A binder for this site has to suit two kinds of chemistry at once: a largely helical surface offers leucine, methionine and tyrosine side chains that can be buried, mixed with charged and polar groups that need water or a partner. The target is an unannotated protein from Actinomycetota, possibly a single domain of it, and the binder is a nanobody.

Target: MRVVLDTNVFVSAAIQNGASHQIVDHLIRDNSDELVICYEILSELRDVLVSRPRLRKWISLDDAELYVEMIQLRFNFVPNPTDIIPISRDSDDDFILALAQRERADYVVSGDKDLLVLQIPELSIVTPAEFVTILKRNS

Starting nanobody: QVQLQESGGGLVQPGGSLRLSCAASGDTRLLYSRGWYRQSPGKQRELVATINVLYFTYHVYSVKGRFTISRENAKNAWYLQMNSLKPEDTGVYYCHAEDIFNGESWGQGTQVTVSS

Predicted complex (target, then binder):
Amino acid sequence: MRVVLDTNVFVSAAIQNGASHQIVDHLIRDNSDELVICYEILSELRDVLVSRPRLRKWISLDDAELYVEMIQLRFNFVPNPTDIIPISRDSDDDFILALAQRERADYVVSGDKDLLVLQIPELSIVTPAEFVTILKRNS
Amino acid sequence: QVQLQESGGGLVQPGGSLRLSCAASGDTRLLYSRGWYRQSPGKQRELVATINVLYFTYHVYSVKGRFTISRENAKNAWYLQMNSLKPEDTGVYYCHAEDIFNGESWGQGTQVTVSS
């Protein structure tokens, strides 16, 4: 499966042992599914995990930098999308959709209600919990 | 290349405790998962517990609540604390590591025997 994760899925995966963690752990450890990612997502992840002081309660700076570096080294990156069409109420959501559609992703994983309500042909938008269920059926 | 060496195995009575240690040497920077496997006589090697780079742990159901994996970055080491040991826990215990490119490293194994 080809999957896009929004930035908050990566952030949640780093600080909580939940569905988001299971997804990112699966993608790092198993080559059967493909992560669709661009450098804008990595840059946003780095800004959240490394630059925001509140995150130090959950993850040390050294561990945050190592996690971001491991993602950068582990995965192949595609170009940032351009000419983004505003489909949703949030420009960050429009960015994720543009990436997923250009790259012909099968899934977008997000907890964002503005994304989850959209019905887009050939693209399934699911919560982290829903995607964990999908991963278990296909294992 | 990462090289792994186990220690801490031995003979113990049912209900007893052991602590296994794994020492890693070499280039450990890209290790993602660290863990313990075991092999009982006549069975395949099975996962016991893992701890990843973010300190999230997994324990197989049969050891959950009795065994605890931990790690110590300063020493490039991880541990398996085994409490309430049962005869079914008898086997050769292997430390294991996996890097972000799915490269695996294994120790030579340490015998754990739980017998009255």
């Amino acid at each position: 499966m080809r999957v896009v994760l929004d930035t908050n899925v990566f952030v949640s995966a780093a600080i909580q042992n939940g569905a988001s963690h299971q997804i990112v752990d699966h993608l790092i450890r198993d080559n059967s599914d493909e992560l669709v990612i661009c450098y804008e997502i990595l840059s946003e992840l780095r800004d959240v995990l490394v630059s925001r002081p509140r995150l130090r309660k959950w993850i040390s700076l050294d561990d945050a930098e190592l996690y971001v570096e491991m993602i950068q080294l582990r995965f192949n990156f595609v170009p940032n999308p351009t000419d983004i069409i505003p489909i949703s109420r949030d420009s960050d959501d429009d960015f994720i959709l543009a990436l997923a559609q250009r790259e012909r992703a099968d899934y977008v994983v997000s907890g964002d209600k503005d994304l989850l309500v959209l019905q887009i042909p050939e693209l399934s938008i699911v919560t982290p919990a829903e995607f964990v269920t999908i991963l278990k059926r296909n294992s | 290349q990462v090289q792994l060496q186990e220690s801490g195995g031995g003979l113990v009575q049912p209900g007893g405790s052991l602590r296994l240690s794994c020492a890693a040497s070499g280039d450990t920077r890209l290790l993602y998962s660290r863990g313990w496997y075991r092999q009982s006589p006549g069975k395949q090697r099975e996962l016991v517990a893992t701890i990843n780079v973010l300190y999230f742990t997994y324990h197989v159901y049969s050891v959950k609540g009795r065994f605890t994996i931990s790690r110590e970055n300063a020493k490039n080491a991880w541990y398996l604390q085994m409490n309430s040991l049962k005869p079914e826990d008898t086997g050769v215990y292997y430390c294991h590591a996996e890097d972000i490119f799915n490269g695996e490293s294994w120790g030579q194994g340490t015998q754990v025997t739980v017998s009255s």

Every structure and binding outcome here is computed, not measured. Residues are numbered sequentially along each chain, not by an antibody scheme. Each trial alters the template, the best design so far, in its binding loops, CDR1 to CDR3.

Problem: With leucine 30 to aspartate and leucine 54 to alanine, is the binder predicted to become less sticky?

Solution: Yes, far less, with no reliable pose. In the template, Leu30 in CDR1 grazes the target's Met70 and Leu73, while Leu54 in CDR2 rests against its Ala14 and Tyr67. Putting charge beside a greasy patch and shortening a packed side chain could each be responsible.

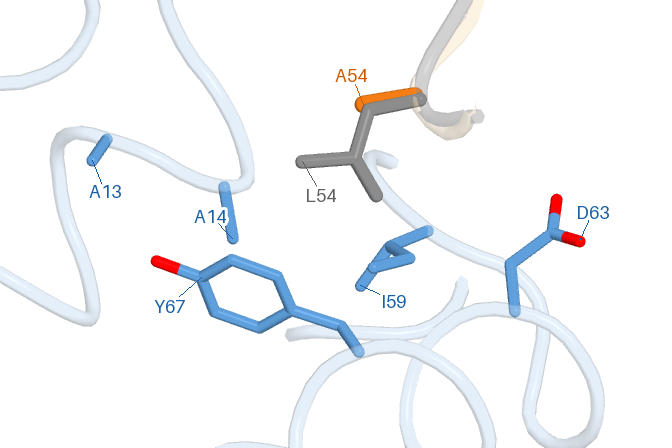
Leucine 54 to alanine, overlaid on the template's pose near the target's Ala14 and Tyr67, with the old side chain gray, the new orange and target residues blue. The close-ups each come from a single predicted structure, whose polar contacts are dashed; the text goes by what most predictions agree on, which may be fewer bonds.

Problem: Characterise the predicted outcome of leucine 54 to glutamine with phenylalanine 56 to methionine.

Solution: Greatly impaired binding is predicted, and no dependable pose emerges. The template's Phe56, also in CDR2, lies against the target's Ala14, Ile15, Gln16, Asn17 and His21. Methionine lacks its flat face and glutamine makes position 54 polar, but their effects cannot be separated.

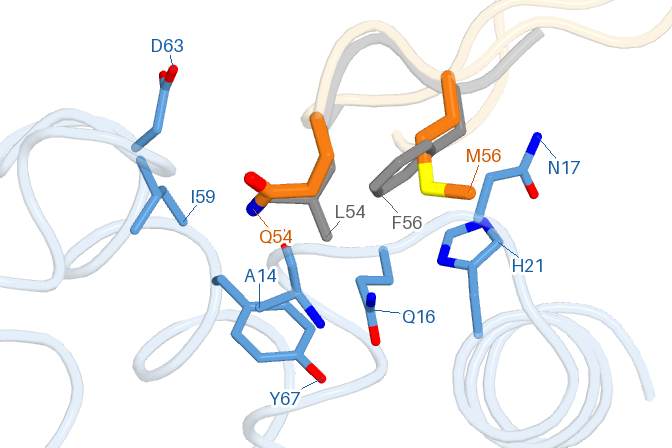
Leucine 54 to glutamine and phenylalanine 56 to methionine, overlaid on the template's pose by the target's Ala14, His21 and Tyr67.

Problem: Is weaker binding expected from leucine 30 to methionine alone?

Solution: Yes, much weaker binding is predicted, without a trustworthy pose. Leu30 only brushes the target's Met70 and Leu73, and methionine is also nonpolar, so the contacts do not explain this. Leucine's branched shape may matter.

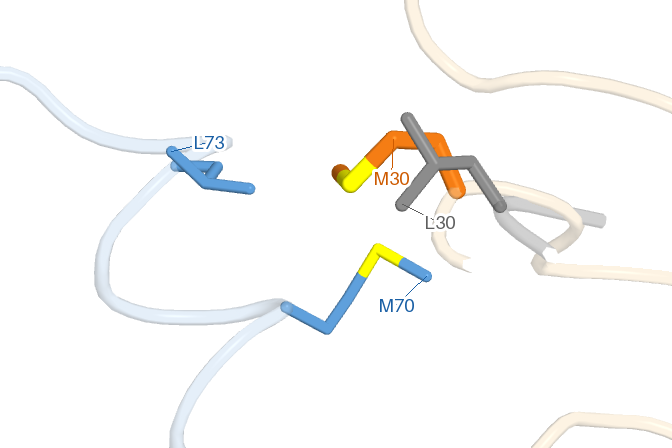
Leucine 30 to methionine beside the target's Met70 and Leu73.

Problem: Is predicted binding preserved with serine 33 to glutamine?

Solution: It is preserved and improved in the model. Ser33 in CDR1 hardly reaches the target's Arg29, whereas the longer glutamine lies against it, probably covering more of that long side chain. The binder's Leu30 also settles onto the target's Leu73. Gln33 joins the template.

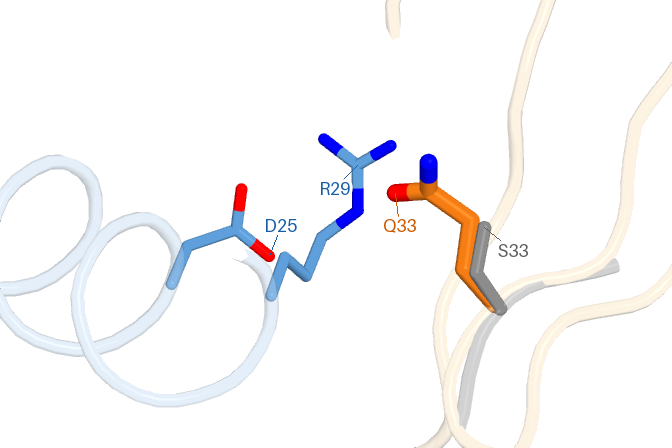
Serine 33 to glutamine near the target's Asp25 and Arg29.

Problem: Say we engineer leucine 54 to proline and phenylalanine 56 to leucine. Gain, loss or no real change?

Solution: A large predicted loss, with no reliable pose. Proline constrains the CDR2 backbone and has less reach toward the target's Ala14 and Tyr67, while leucine removes the ring beside its His21. Either could be the cause. The Gln33 template stays.

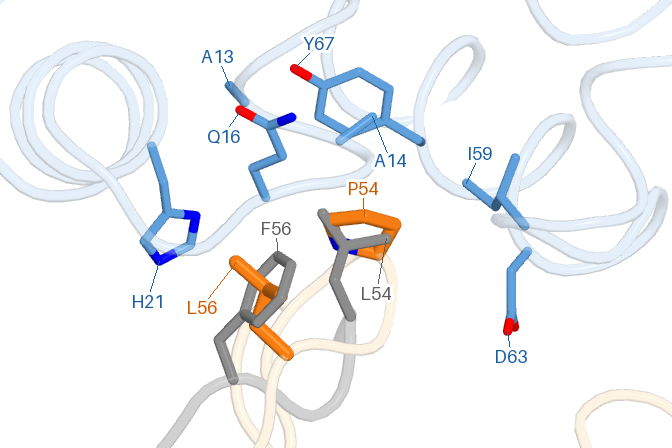
Leucine 54 to proline and phenylalanine 56 to leucine near the target's Ala14, His21 and Tyr67.

Problem: Do phenylalanine 56 to alanine and glutamate 98 to glutamine make the modelled binder less sticky?

Solution: Yes, far less, and its placement becomes uncertain. Alanine strips away the ring that lies along the target from Ala14 to Asn17. Glutamine removes the charge with which Glu98, in CDR3, forms a salt bridge to the target's Arg29. This trial cannot apportion the blame.

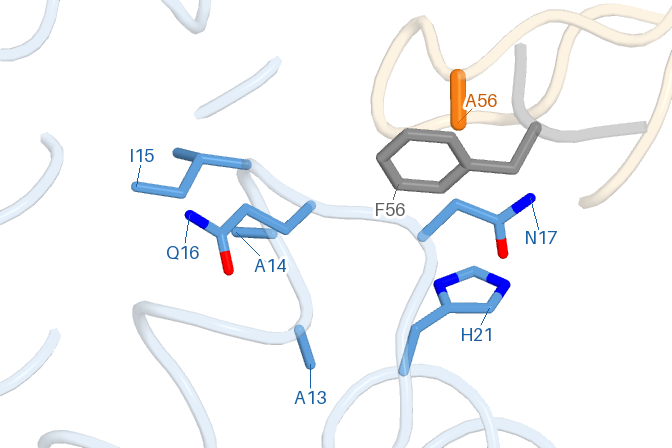
Phenylalanine 56 to alanine beside the target's Ala14, Ile15, Gln16, Asn17 and His21.

Problem: Characterise the predicted outcome of phenylalanine 56 to serine.

Solution: Severely impaired binding is predicted, with no credible pose. Here position 56 changes alone. Although the target's Gln16, Asn17 and His21 are polar, a small hydroxyl apparently cannot replace the broad surface that phenylalanine lays against them.

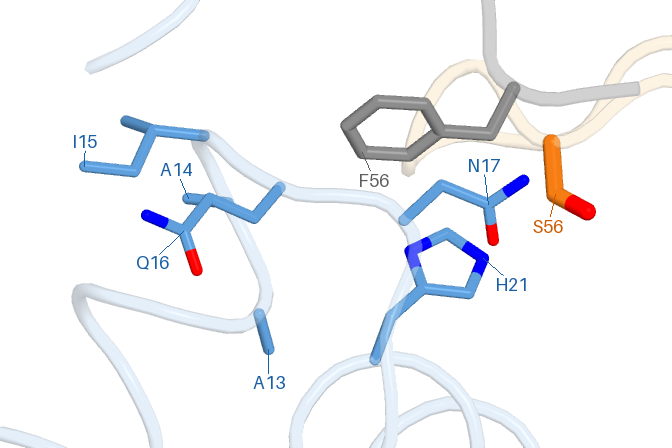
Serine replacing phenylalanine 56 near the target's Gln16, Asn17 and His21.

Problem: With phenylalanine 56 to leucine by itself, is the variant expected to bind less well than the template?

Solution: Yes, far weaker binding is predicted, again without a settled pose. Leucine is hydrophobic but smaller and not flat. Greasiness alone therefore seems insufficient between the target's Ala14 and His21, and the ring's size or shape probably counts.

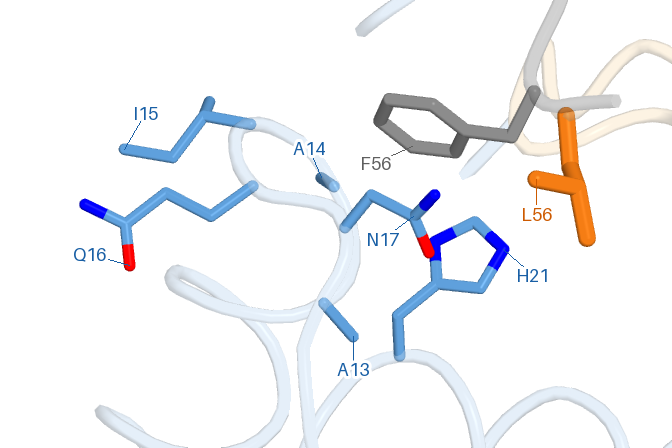
Phenylalanine 56 to leucine near the target's Ala14, Ile15 and His21.

Problem: Is predicted binding preserved with asparagine 52 to lysine and threonine 57 to serine?

Solution: No, it is sharply reduced in the model. Lys52 in CDR2 keeps asparagine's hydrogen bond to the target's His21 and adds a salt bridge to its Asp25, while Ser57 gives up threonine's faint touch on the target's Asn17.

Other contacts shift. The binder's Arg29, Leu54 and Tyr55 newly meet the target's Glu69, His21 and Asp63, respectively. However, Leu54 leaves the target's Ala14, and in CDR3, Phe101 leaves the target's Leu73 and Ile100 loses its backbone hydrogen bond to the target's Arg74. The rearrangement seems to cost more than the salt bridge earns, though neither change is tested alone.

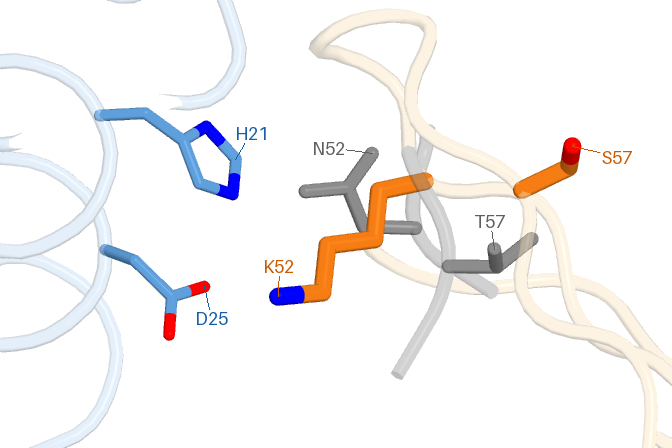
Asparagine 52 to lysine and threonine 57 to serine, with the target's His21 and Asp25.

Problem: Say we engineer phenylalanine 101 to methionine. Gain, loss or no real change?

Solution: A heavy predicted loss, leaving no dependable pose. The template's Phe101 in CDR3 rests on the target's Leu73. A rigid ring may cover that leucine in a way that a slender, flexible chain cannot.

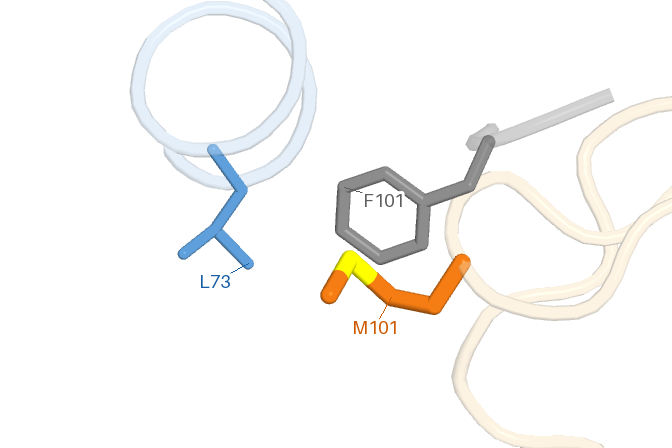
Phenylalanine 101 to methionine, overlaid on the template's pose beside the target's Leu73.

Problem: With glutamate 98 to serine, is the binder predicted to become less sticky?

Solution: No, it is predicted to become stickier. Yet the salt bridge to the target's Arg29 disappears, Ser98 makes no lasting contact, and the binder's Asn102 loses its hydrogen bond to that arginine's backbone. The contacts do not explain the gain, although a salt bridge does not always repay the cost of taking its charges out of water. The template now carries Gln33 and Ser98.

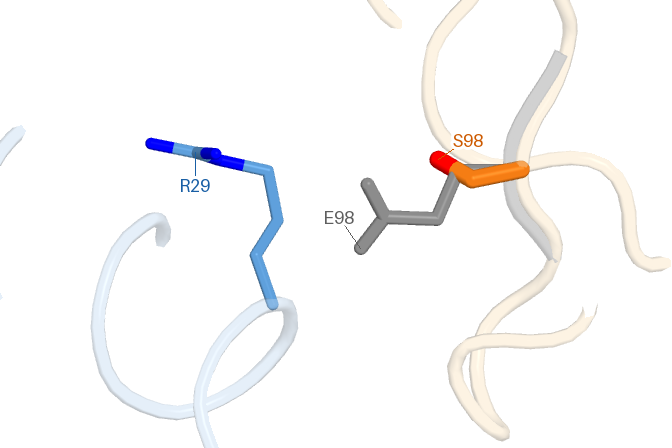
Glutamate 98 to serine near the target's Arg29.

Problem: Characterise the predicted outcome of valine 53 to tryptophan.

Solution: Greatly impaired binding is predicted. Val53 in CDR2 sits against the target's Leu66 and Met70. Tryptophan keeps Met70 but trades Leu66 for Tyr67. Meanwhile the binder's Phe56 loses the target's Ala14 and Ile15, and its Gln33 loses the target's Arg29. The bulky ring probably pushes other binder residues out of place.

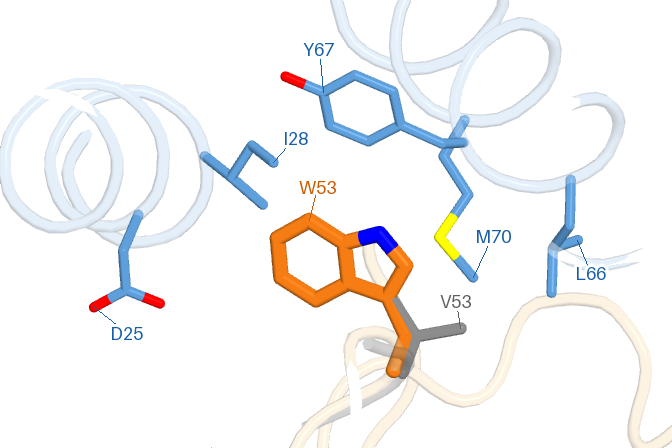
Valine 53 to tryptophan among the target's Leu66, Tyr67 and Met70.

Problem: Is weaker binding expected from glutamine 33 to tyrosine with asparagine 52 to histidine?

Solution: No, better binding is predicted. Tyr33 still lies against the target's Arg29, and now also touches and hydrogen bonds to its Asp25, a pairing suited to a ring tipped with a hydroxyl. His52 exchanges asparagine's hydrogen bond to the target's His21 for packing against it.

The binder's Leu30 gains the target's Met70 and its Leu54 gains the target's Ile59 and Asp63, though its Tyr32 no longer packs against Asp25. Neither change can claim the credit alone, and both join Ser98 in the template.

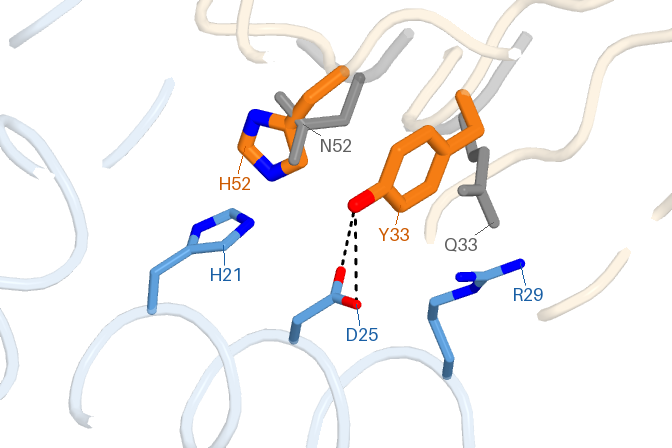
Glutamine 33 to tyrosine and asparagine 52 to histidine, with the target's His21, Asp25 and Arg29.

Problem: Is predicted binding preserved with leucine 30 to asparagine?

Solution: No, the model shows a large reduction. Leu30 by now nestles against the target's Met70 and Leu73, whereas Asn30 holds no consistent contact. The neighbouring binder Arg29 also loses its salt bridge to the target's Glu69. Since methionine also fares badly here, this patch appears to need leucine's shape as well as its nonpolar character.

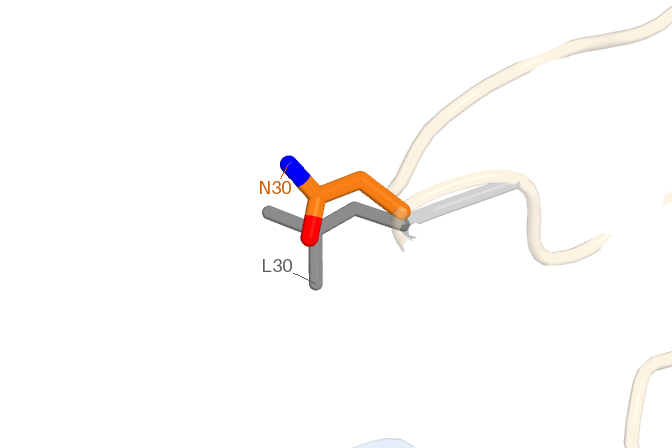
Leucine 30 to asparagine, with the template overlaid on the variant's pose and no target residue close enough to draw.

Problem: Say we engineer tyrosine 32 to serine. Gain, loss or no real change?

Solution: A large predicted loss, with no reliable pose. Tyr32 in CDR1 hydrogen bonds to the target's Asp25 and leans on its Ile28 and Arg29. Serine keeps a hydroxyl but probably lacks both the reach and the surface for these jobs.

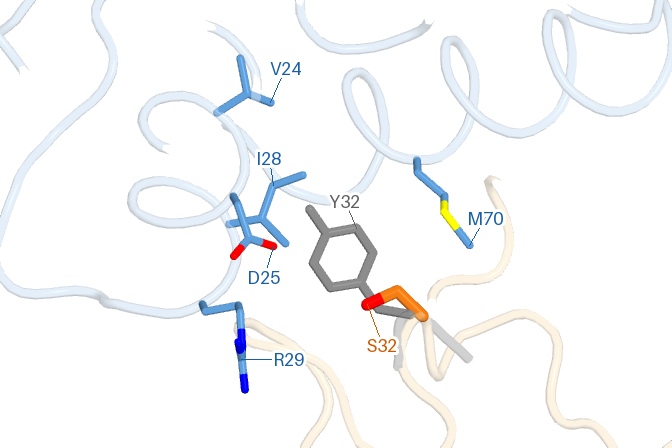
Tyrosine 32 to serine, overlaid on the template's pose near the target's Asp25, Ile28 and Arg29.

The best design overall carries serine 33 to tyrosine, asparagine 52 to histidine and glutamate 98 to serine. It is predicted to bind far better than the start, with a confidently modelled interface.

Final nanobody: QVQLQESGGGLVQPGGSLRLSCAASGDTRLLYYRGWYRQSPGKQRELVATIHVLYFTYHVYSVKGRFTISRENAKNAWYLQMNSLKPEDTGVYYCHASDIFNGESWGQGTQVTVSS

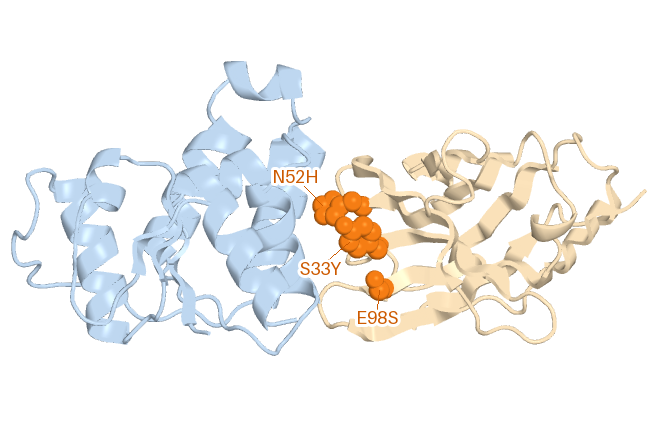
The final complex, with the target pale blue, the binder pale orange and side chains that differ from the start as orange spheres.

On the target's polar side, the predictions favor rings. Binder Tyr32 and Tyr33 both hydrogen bond to the target's Asp25 and cover its Arg29. Binder Phe56 spans the target's Ala14 to Asn17 and His21, with His52 and Tyr58 also meeting that histidine.

On the greasier side, they favor closely fitted nonpolar side chains: binder Leu30 on the target's Met70 and Leu73, a compact Val53 on its Leu66 and Met70, and Phe101 on its Leu73 and Arg74. Binder Leu54, never changed alone, and Ile100, never changed at all, add further packing.

The predictions argue against giving up the rings at binder positions 32, 56 and 101, putting tryptophan's bulk at 53, or replacing Leu30, even with methionine. They also give little reason to chase salt bridges: serine does better than glutamate at 98, and the variant with Lys52 fares much worse despite its new charge pair.